Designing a nanobody against a fungal glycolipid transfer protein domain

Our target was a fungal protein containing a glycolipid transfer protein domain. The site on it was mostly helical, with an adjoining loop, and combined hydrophobic side chains with a few polar and charged ones.

The target sequence: MTRANSLEHLSRTIAIMPDFFDNLRRSYVDVSIDESGINTAEFLEASEGLVSMFDLIGSAAFSVVQKDMTGNVKKIRDRQLAHPSTSMTLESLVENEVKEKNRTATQGLLWLTRGLSFTAAALRRNVDNSAEELSTSFTKAYESTLRKHHSMLVRPVFSLAMKACPYRKDFYEKLGSDQAKVQQQLQQWLGALEKIVASLNVFYEKTQYGKGL

The starting binder, a nanobody of 125 residues: QVQLVESGGGSVQAGGSLRLSCAASGKISSFEFVGWFRQAPGKEREGVAALYISLDLTYYADSVKGRFTVSLDNAKNTVYLQMNSLKPEDTALYYCAASRTVVTDGLTERNIDYWGQGTQVTVSA

A model of the two together, with the target as the first chain:
């Protein structure tokens, strides 16, 4: 085997190894959105994938955040399973829950959306500023998104999580070995997440169903 | 049901020290959060110091940093607040609080599982 054939063979072997985005059960890119809203089952599946991304950060402080996000996914999924015909979209799920004087899944989705907005803002900042470390990106995103919704009880947990962020290089290497592929996948996934979060923020703003939650 | 009982409050001159105790009827190591809040007359209740037990994280309000120390004695099932270099503005009703989980969503002070009845601390000039 020539040297060129060895490098090509090794390159093909690396190319077949799935990365984090290849291993997702559902990407936000594949979440259906139509005139009636955002598909509930697909959104929840994609959100479980995002929660698993925090495992790559690997701190006890982020596991508290992951537990809260997982709990909010469960609140929404429990409603969907109990009322499948009226829960096909997130918007329908919330509209029908509030008619029943029940806000459990509505509150869960509001807070999941806030957590997703924070995560999307942090990752967008980091992608757009290649010299910035994740701790800075997450800290700035926290100040602009979540901090205003948090009490003195919660803010120290997020401060600890921001300090526990891996170095940028280490995080991106955990996503996959082919950095060009990882960056392309992350950009597509993040763009889809941003669109979904924006749509949900508009929904809560217009309906006021999140008021007091 | 878990009960929290504060003790160790009292009157002290400025510059003095007090140690507050909070005895828990349940196993305190089963909580994610234990901490101290205070409420001065005419003011809203504020967080003073806290332990996030599983995270090995300690929080202090800026107004008390370097003067107050929160600690836990698992064997005695008791949370302490050591208050040094006390000032008249530290005068307040001090509450112990505990939660099994840290709720990062919603109105978290409203989600605290257990509150004590409070112990008065008065610091005279």
């Amino acid at each position: 085997m020539t040297r060129a054939n060895s490098l090509e063979h090794l390159s093909r072997t690396i190319a077949i190894m799935p990365d984090f985005f290849d291993n997702l059960r559902r990407s936000y890119v594949d979440v259906s959105i139509d005139e009636s809203g955002i598909n509930t089952a697909e959104f929840l599946e994609a959100s479980e994938g995002l929660v698993s991304m925090f495992d790559l950060i690997g701190s006890a402080a982020f596991s508290v955040v992951q537990k809260d996000m997982t709990g909010n996914v469960k609140k929404i999924r429990d409603r969907q399973l109990a009322h499948p015909s009226t829960s096909m979209t997130l918007e329908s799920l919330v509209e029908n829950e509030v008619k029943e004087k029940n806000r459990t899944a509505t509150q869960g989705l509001l807070w999941l959306t806030r957590g997703l907005s924070f995560t999307a803002a942090a990752l967008r900042r980091n992608v757009d500023n290649s010299a910035e470390e994740l701790s800075t990106s997450f800290t700035k995103a926290y100040e602009s998104t979540l901090r205003k919704h948090h009490s003195m009880l919660v803010r120290p947990v997020f401060s600890l999580a921001m300090k526990a962020c891996p170095y940028r290089k280490d995080f991106y290497e955990k996503l996959g070995s082919d950095q060009a592929k990882v960056q392309q996948q992350l950009q597509q996934w993040l763009g889809a997440l941003e669109k979904i979060v924006a749509s949900l923020n508009v929904f809560y703003e217009k309906t006021q169903y999140g008021k007091g939650l | 049901q878990v009960q929290l009982v504060e003790s160790g409050g009292g009157s002290v001159q400025a510059g003095g020290s007090l140690r507050l105790s909070c005895a828990a009827s349940g196993k305190i190591s089963s909580f994610e959060f234990v901490g101290w809040f205070r409420q001065a007359p005419g003011k809203e209740r504020e967080g003073v110091a806290a332990l996030y037990i599983s995270l090995d994280l300690t929080y202090y309000a800026d107004s008390v940093k370097g003067r107050f120390t929160v600690s836990l004695d698992n064997a005695k099932n008791t949370v302490y607040l050591q208050m040094n270099s006390l000032k008249p503005e530290d005068t307040a009703l001090y509450y112990c609080a505990a939660s099994r989980t840290v709720v990062t969503d919603g109105l978290t002070e409203r989600n605290i599982d257990y509150w004590g009845q409070g112990t008065q601390v008065t610091v005279s000039a």

Residues are numbered sequentially along each chain, without an antibody numbering scheme. All structures and effects on binding here are computed predictions, and they may be mistaken.

At the start, the binder's CDR2 lay against the target's Ala60, Val64 and the stretch from Leu153 to Leu160. CDR3 reached toward the target's Asp68, Trp111 and His150, while Glu32 of CDR1 formed a salt bridge with the target's Lys67. Each step made one or two replacements in the working design, meaning the best one so far, and was judged against it.

1. We began with asparagine in place of Phe33, in CDR1, and predicted affinity decreased sharply. The phenyl ring had rested on the target's Leu153, and without it the model could not place the binder reliably. A small polar amide is probably a poor partner for that leucine. We kept the starting design.

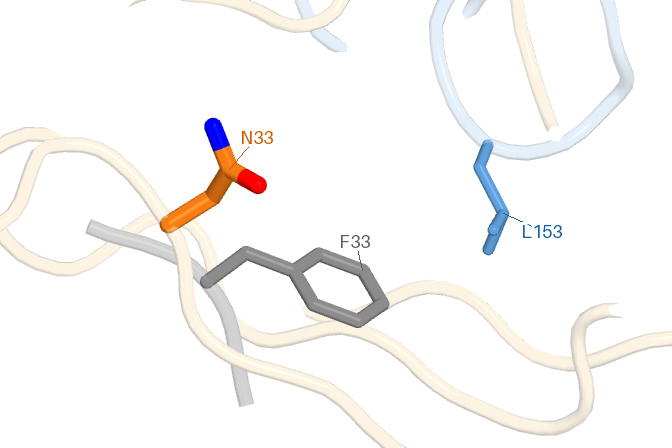
Asparagine in place of Phe33 near Leu153, with the old side chain gray, the new one orange and the target's residues blue. Dashes in these pictures mark polar contacts in a single prediction; only those that persist from model to model count as bonds in the text.

2. With tyrosine in place of Leu57 in CDR2 and lysine in place of Thr104 in CDR3, the binder was predicted to bind more weakly. Thr104 had hydrogen-bonded to the target's Asp68 and His150, whereas lysine made no lasting contact, despite a charge that might have suited Asp68. Tyr57 held the target's Pro156 and Leu160 but lost Val157. The binder also shifted, gaining contacts with the target's Met152 and breaking the salt bridge to Lys67. Either replacement could have been responsible, and both were dropped.

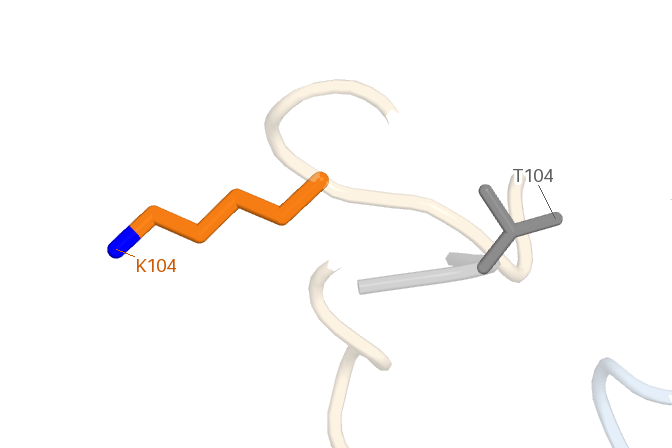
Lysine in place of Thr104, with the old binder laid onto the new pose and no target residue near enough to draw.

3. Next came tyrosine in place of Leu57 again, now with isoleucine in place of Val103 in CDR3, and the modelled interaction got weaker. Position 103 only grazed the target with either side chain. Tyr57 once more missed the target's Val157, which suggested that a flat ring fitted there less well than leucine, although the pairing left that unproven. We retained neither.

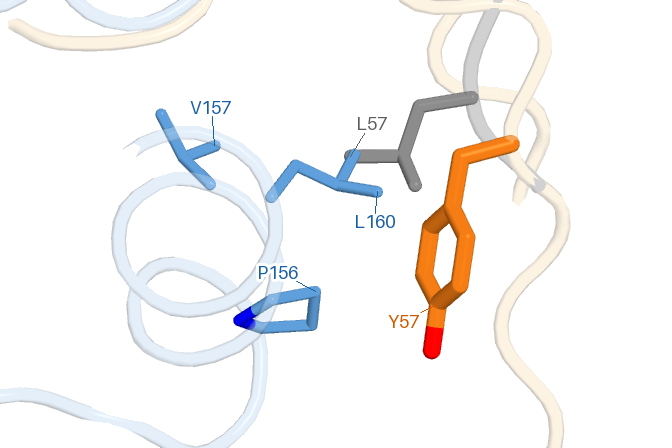
Tyrosine in place of Leu57, beside the target's Pro156, Val157 and Leu160.

4. Valine in place of Tyr52, in CDR2, made the nanobody much less likely to bind, by the model. The tyrosine had hydrogen-bonded to the backbone of the target's Leu153 and leaned against Val157. Valine is short and has no polar group, so it could presumably not do both jobs. No dependable binding geometry emerged, and tyrosine stayed.

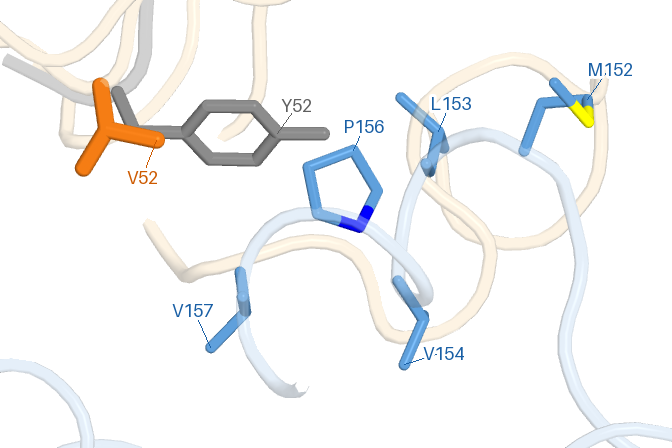
Valine in place of Tyr52, laid onto the earlier design's pose near the target's Leu153 and Val157.

5. When we put proline in place of Leu55, in CDR2, predicted affinity fell steeply. Leucine had covered the target's Ala60, Val64 and Val157, and the variant had no convincing position on the target. Proline has less reach and restricts the backbone, so it may have both uncovered this hydrophobic patch and distorted the loop. We set it aside.

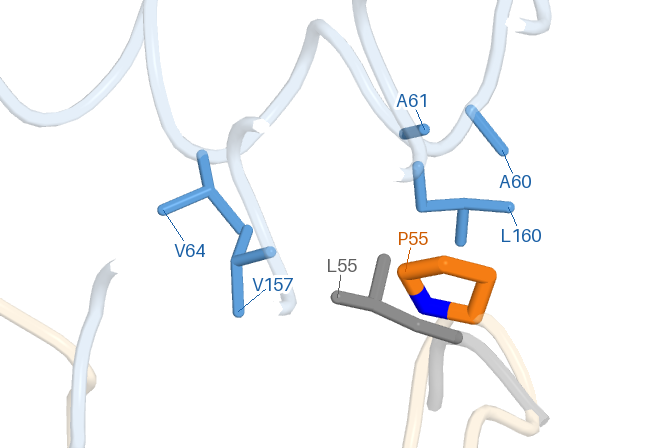
Proline in place of Leu55, with the target's Ala60, Ala61, Val64, Val157 and Leu160.

6. Aspartate in place of Tyr59, also in CDR2, gave a binder predicted to bind far more weakly. The aromatic ring had lain against the target's Pro156, a common and favorable pairing. Aspartate brought a short, charged group to a nonpolar surface, which may explain why the model settled on no clear arrangement. The working design was unchanged.

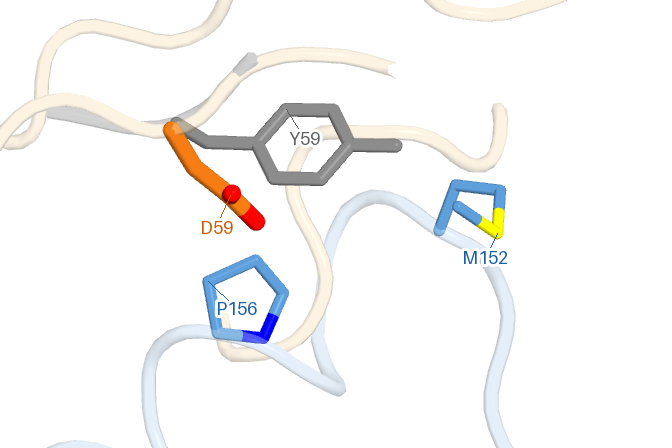
Aspartate in place of Tyr59, laid onto the earlier design's pose near the target's Met152 and Pro156.

7. This step put phenylalanine in place of Leu55 and isoleucine in place of Leu57, and the modelled interaction weakened. Phe55 met the target's Ala61, Val64 and Leu160, giving up Ala60 and Val157. Ile57 kept Leu160 but lost Pro156 and Val157. Both side chains were still hydrophobic, yet neither now touched Val157, so shape seemed to matter too. Their effects could not be separated, and both leucines remained.

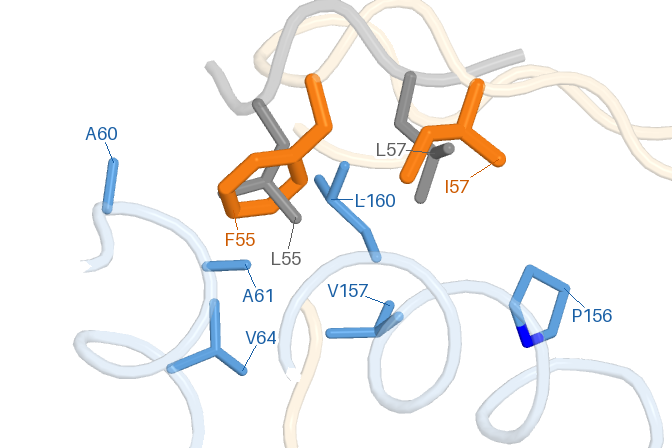
Phenylalanine and isoleucine in place of Leu55 and Leu57, around the target's Val64, Pro156, Val157 and Leu160.

8. With phenylalanine in place of Tyr59, predicted affinity decreased. The ring still lay on the target's Pro156 and now reached Met152 and Leu153 as well, while the binder's Val102 picked up the target's Val64. Only a hydroxyl had been removed, and it had shown no hydrogen bond to the target, so the contacts did not explain the loss. We stayed with tyrosine.

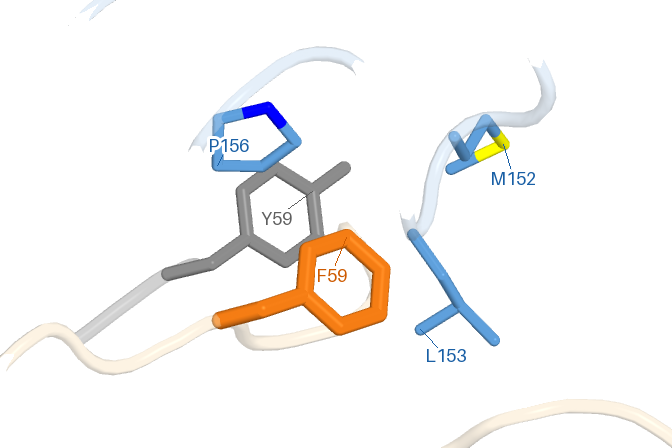
Phenylalanine in place of Tyr59, beside the target's Met152, Leu153 and Pro156.

9. Leucine in place of Tyr59, together with glutamate in place of Gly106 in CDR3, left the binder less likely to bind, by the model. Leu59 touched the target's Leu153 and Pro156, while Glu106 only skimmed its loop near His150. The binder moved, losing the contact of its framework Phe37 with Leu153, of its Leu57 with Pro156, and of its Thr104 backbone with Asp68. That movement may have been the cost, but it could not be traced to one replacement. Both were discarded.

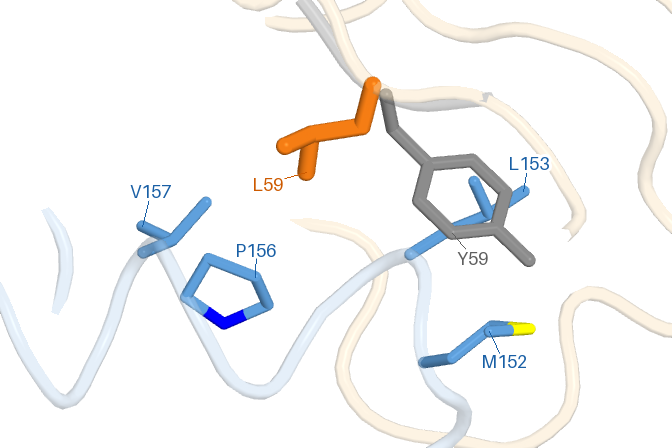
Leucine in place of Tyr59 near the target's Leu153 and Pro156, with the old binder laid onto the new pose.

10. We then tried lysine in place of Tyr52, and the modelled interaction got much weaker, with no trustworthy placement of the binder. Lysine is long and can donate hydrogen bonds, but it is flexible and charged, and the target's Leu153 and Val157 are hydrophobic. Taken with valine, this suggested that the position needed tyrosine's combination of a rigid ring and a hydroxyl, so we kept it.

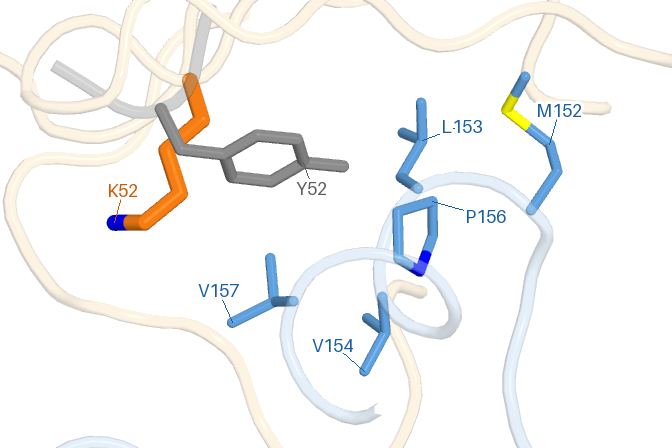
Lysine in place of Tyr52, with the target's Met152, Leu153, Val154, Pro156 and Val157.

11. In CDR3, methionine in place of Val103 and tryptophan in place of Asp105 lowered predicted affinity. Asp105 had sat close to the like charge of the target's Asp68, but it had also hydrogen-bonded to Asn72 and touched Trp111. The tryptophan merely brushed the target, as did Met103, and the binder's Thr104 lost its side-chain hydrogen bond to Asp68 and some packing. Two bulkier neighbors may have unseated the threonine. Neither was carried forward.

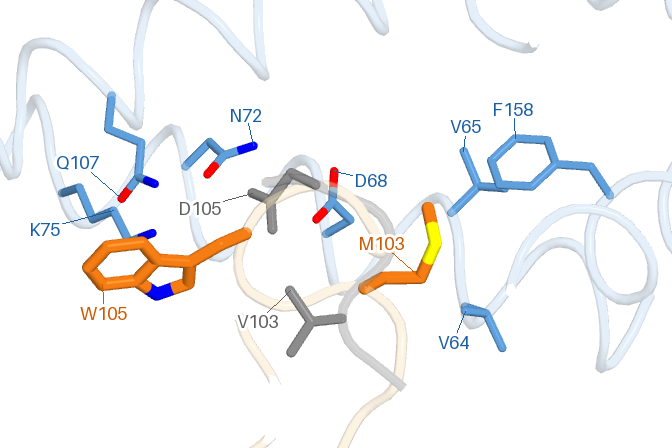
Methionine and tryptophan in place of Val103 and Asp105, near the target's Asp68, Asn72 and Gln107.

12. With phenylalanine in place of Ile112, in CDR3, the binder was much less likely to bind, by the model. Isoleucine had made no consistent contact with the target, yet the variant could not be positioned with any certainty. Lost contacts could not account for this; perhaps the isoleucine supported the shape of CDR3 from within. It stayed.

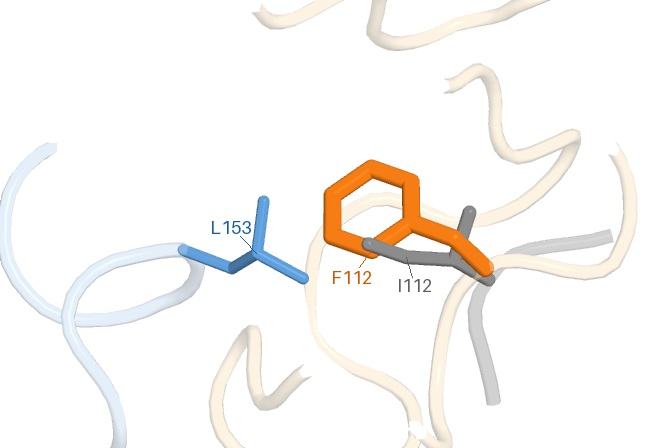
Phenylalanine in place of Ile112, laid onto the earlier design's pose near the target's Leu153.

13. With isoleucine in place of Val102, in CDR3, the binder was predicted to bind more tightly. Valine had only just reached the target's Val64, Asp68 and Val157, whereas isoleucine settled against Val64. One extra carbon probably closed a small hydrophobic gap while preserving the branched shape. This became the working design.

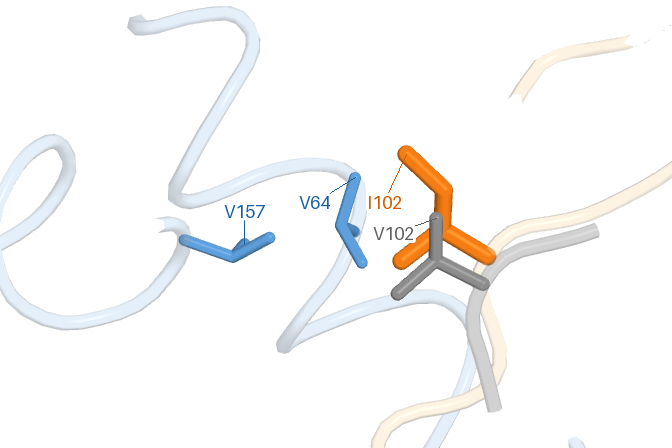
Isoleucine in place of Val102, beside the target's Val64 and Val157.

14. Serine in place of Thr104 followed, and predicted affinity increased. Serine kept both the backbone and side-chain hydrogen bonds to the target's Asp68 and added one to His150. It lay against Trp111 and His150, where threonine had lain against Asp68, Val154 and Phe158. Nearby, the binder's Ile102 gained the target's Val157, and its Asp105 switched its hydrogen bond from Asn72 to Gln107. Losing a methyl group may have let the hydroxyl sit better in this pocket. Serine joined Ile102 in the working design.

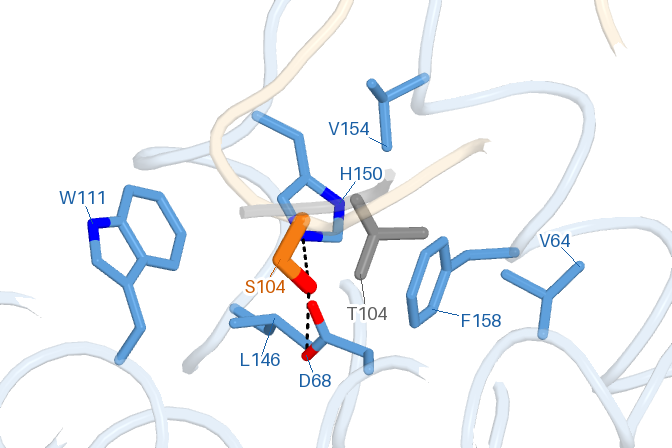
Serine in place of Thr104, among the target's Asp68, Trp111, His150, Val154 and Phe158.

15. Proline in place of Thr108, in CDR3, made the modelled interaction far weaker. Threonine had by now hardly touched the target, and proline did make contact with its Ser151 and Leu153. But the binder shifted: its Ser104 lost Trp111 and the hydrogen bond to His150, and its Tyr52 no longer packed against Leu153. A stiffer loop had probably bought local contact at the expense of more valuable ones. We kept threonine.

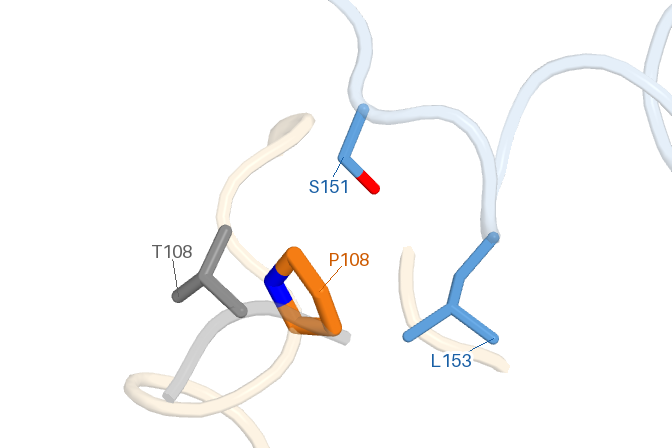
Proline in place of Thr108, beside the target's Ser151 and Leu153.

16. With tryptophan in place of Leu55, predicted affinity stayed about the same. In the working design, leucine touched the target's Ala61, Val157 and Leu160; tryptophan kept the last two and exchanged Ala61 for Val64. The binder's Tyr52 gained Pro156, while its Ile102 lost Val157. The patch apparently had room for a large ring, with gains and losses cancelling, and leucine remained.

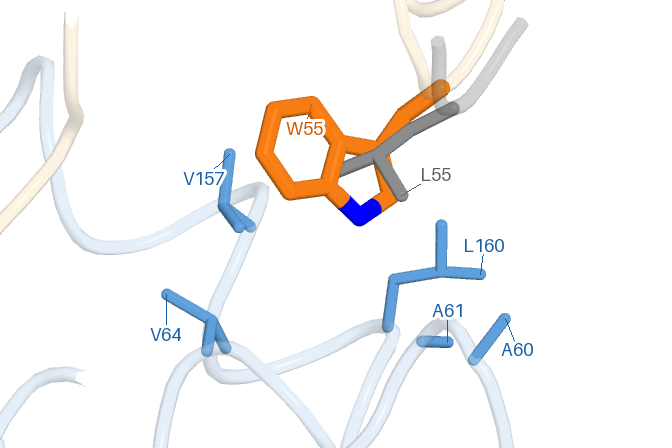
Tryptophan in place of Leu55, with the target's Ala61, Val64, Val157 and Leu160.

17. With threonine in place of Val103 and arginine in place of Asp105, the binder was predicted to bind more tightly. Thr103 stayed at the fringe, as valine had. Arg105 gave up aspartate's hydrogen bond to the target's Gln107 and lay against Gln107 and Trp111. It also removed the like charge beside the target's Asp68, though no salt bridge formed. Charge relief alone was a doubtful explanation, since the pair in step 11 had removed that charge too; arginine's packing may have helped. Neither replacement was tested alone, and both were kept.

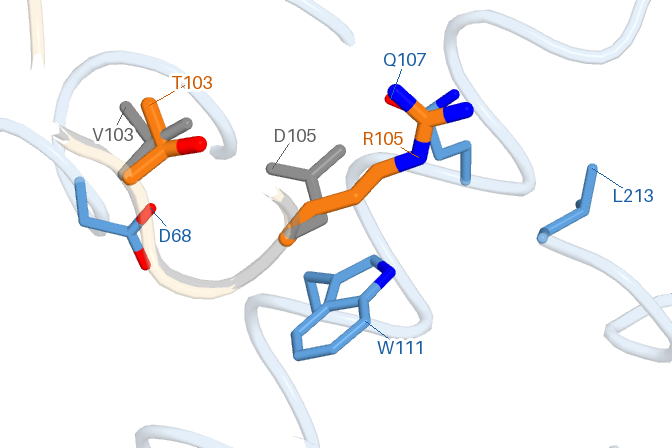
Threonine and arginine in place of Val103 and Asp105, near the target's Asp68, Gln107, Trp111 and Leu213.

That last design was the best overall. It carried Ile102, Thr103, Ser104 and Arg105, all in CDR3, had a confidently modelled interface, and was predicted to bind much more tightly than the start.

The final sequence: QVQLVESGGGSVQAGGSLRLSCAASGKISSFEFVGWFRQAPGKEREGVAALYISLDLTYYADSVKGRFTVSLDNAKNTVYLQMNSLKPEDTALYYCAASRTITSRGLTERNIDYWGQGTQVTVSA

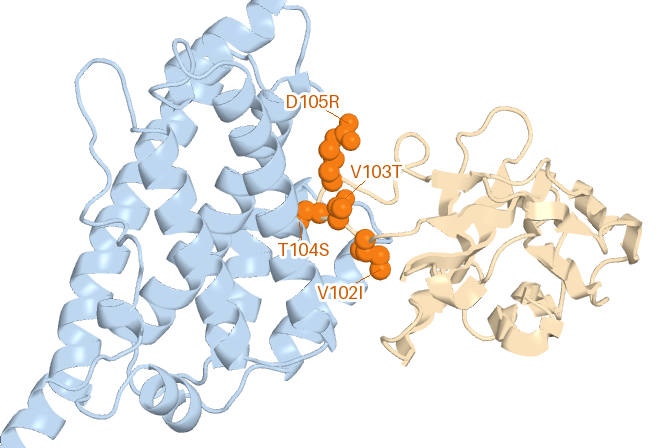
The whole final complex, with the target pale blue, the binder pale orange and the side chains that differ from the start as orange spheres.

So what did this target want? The predictions favored hydrophobic cover over its Leu153, Pro156, Val157 and Leu160. On the binder, that meant Phe33, Tyr52 with its hydrogen bond to the target's backbone, Tyr59, and leucine or tryptophan at 55. Leu57 belonged here too, although its alternatives were only tried in pairs. Phe37 and the Glu32 salt bridge persisted but were never varied.

In CDR3, the predictions favored isoleucine at 102 against the target's Val64, a small hydroxyl side chain at 104 by its Asp68 and His150, and threonine at 103 together with arginine at 105, the latter resting on its Gln107 and Trp111. They argued against trading the aromatic rings at 33, 52 and 59 for small or charged groups, against proline at 55 or 108, and against phenylalanine at 112. Added contacts were no guarantee, and the predicted gains came from replacements that left the binder seated where it was.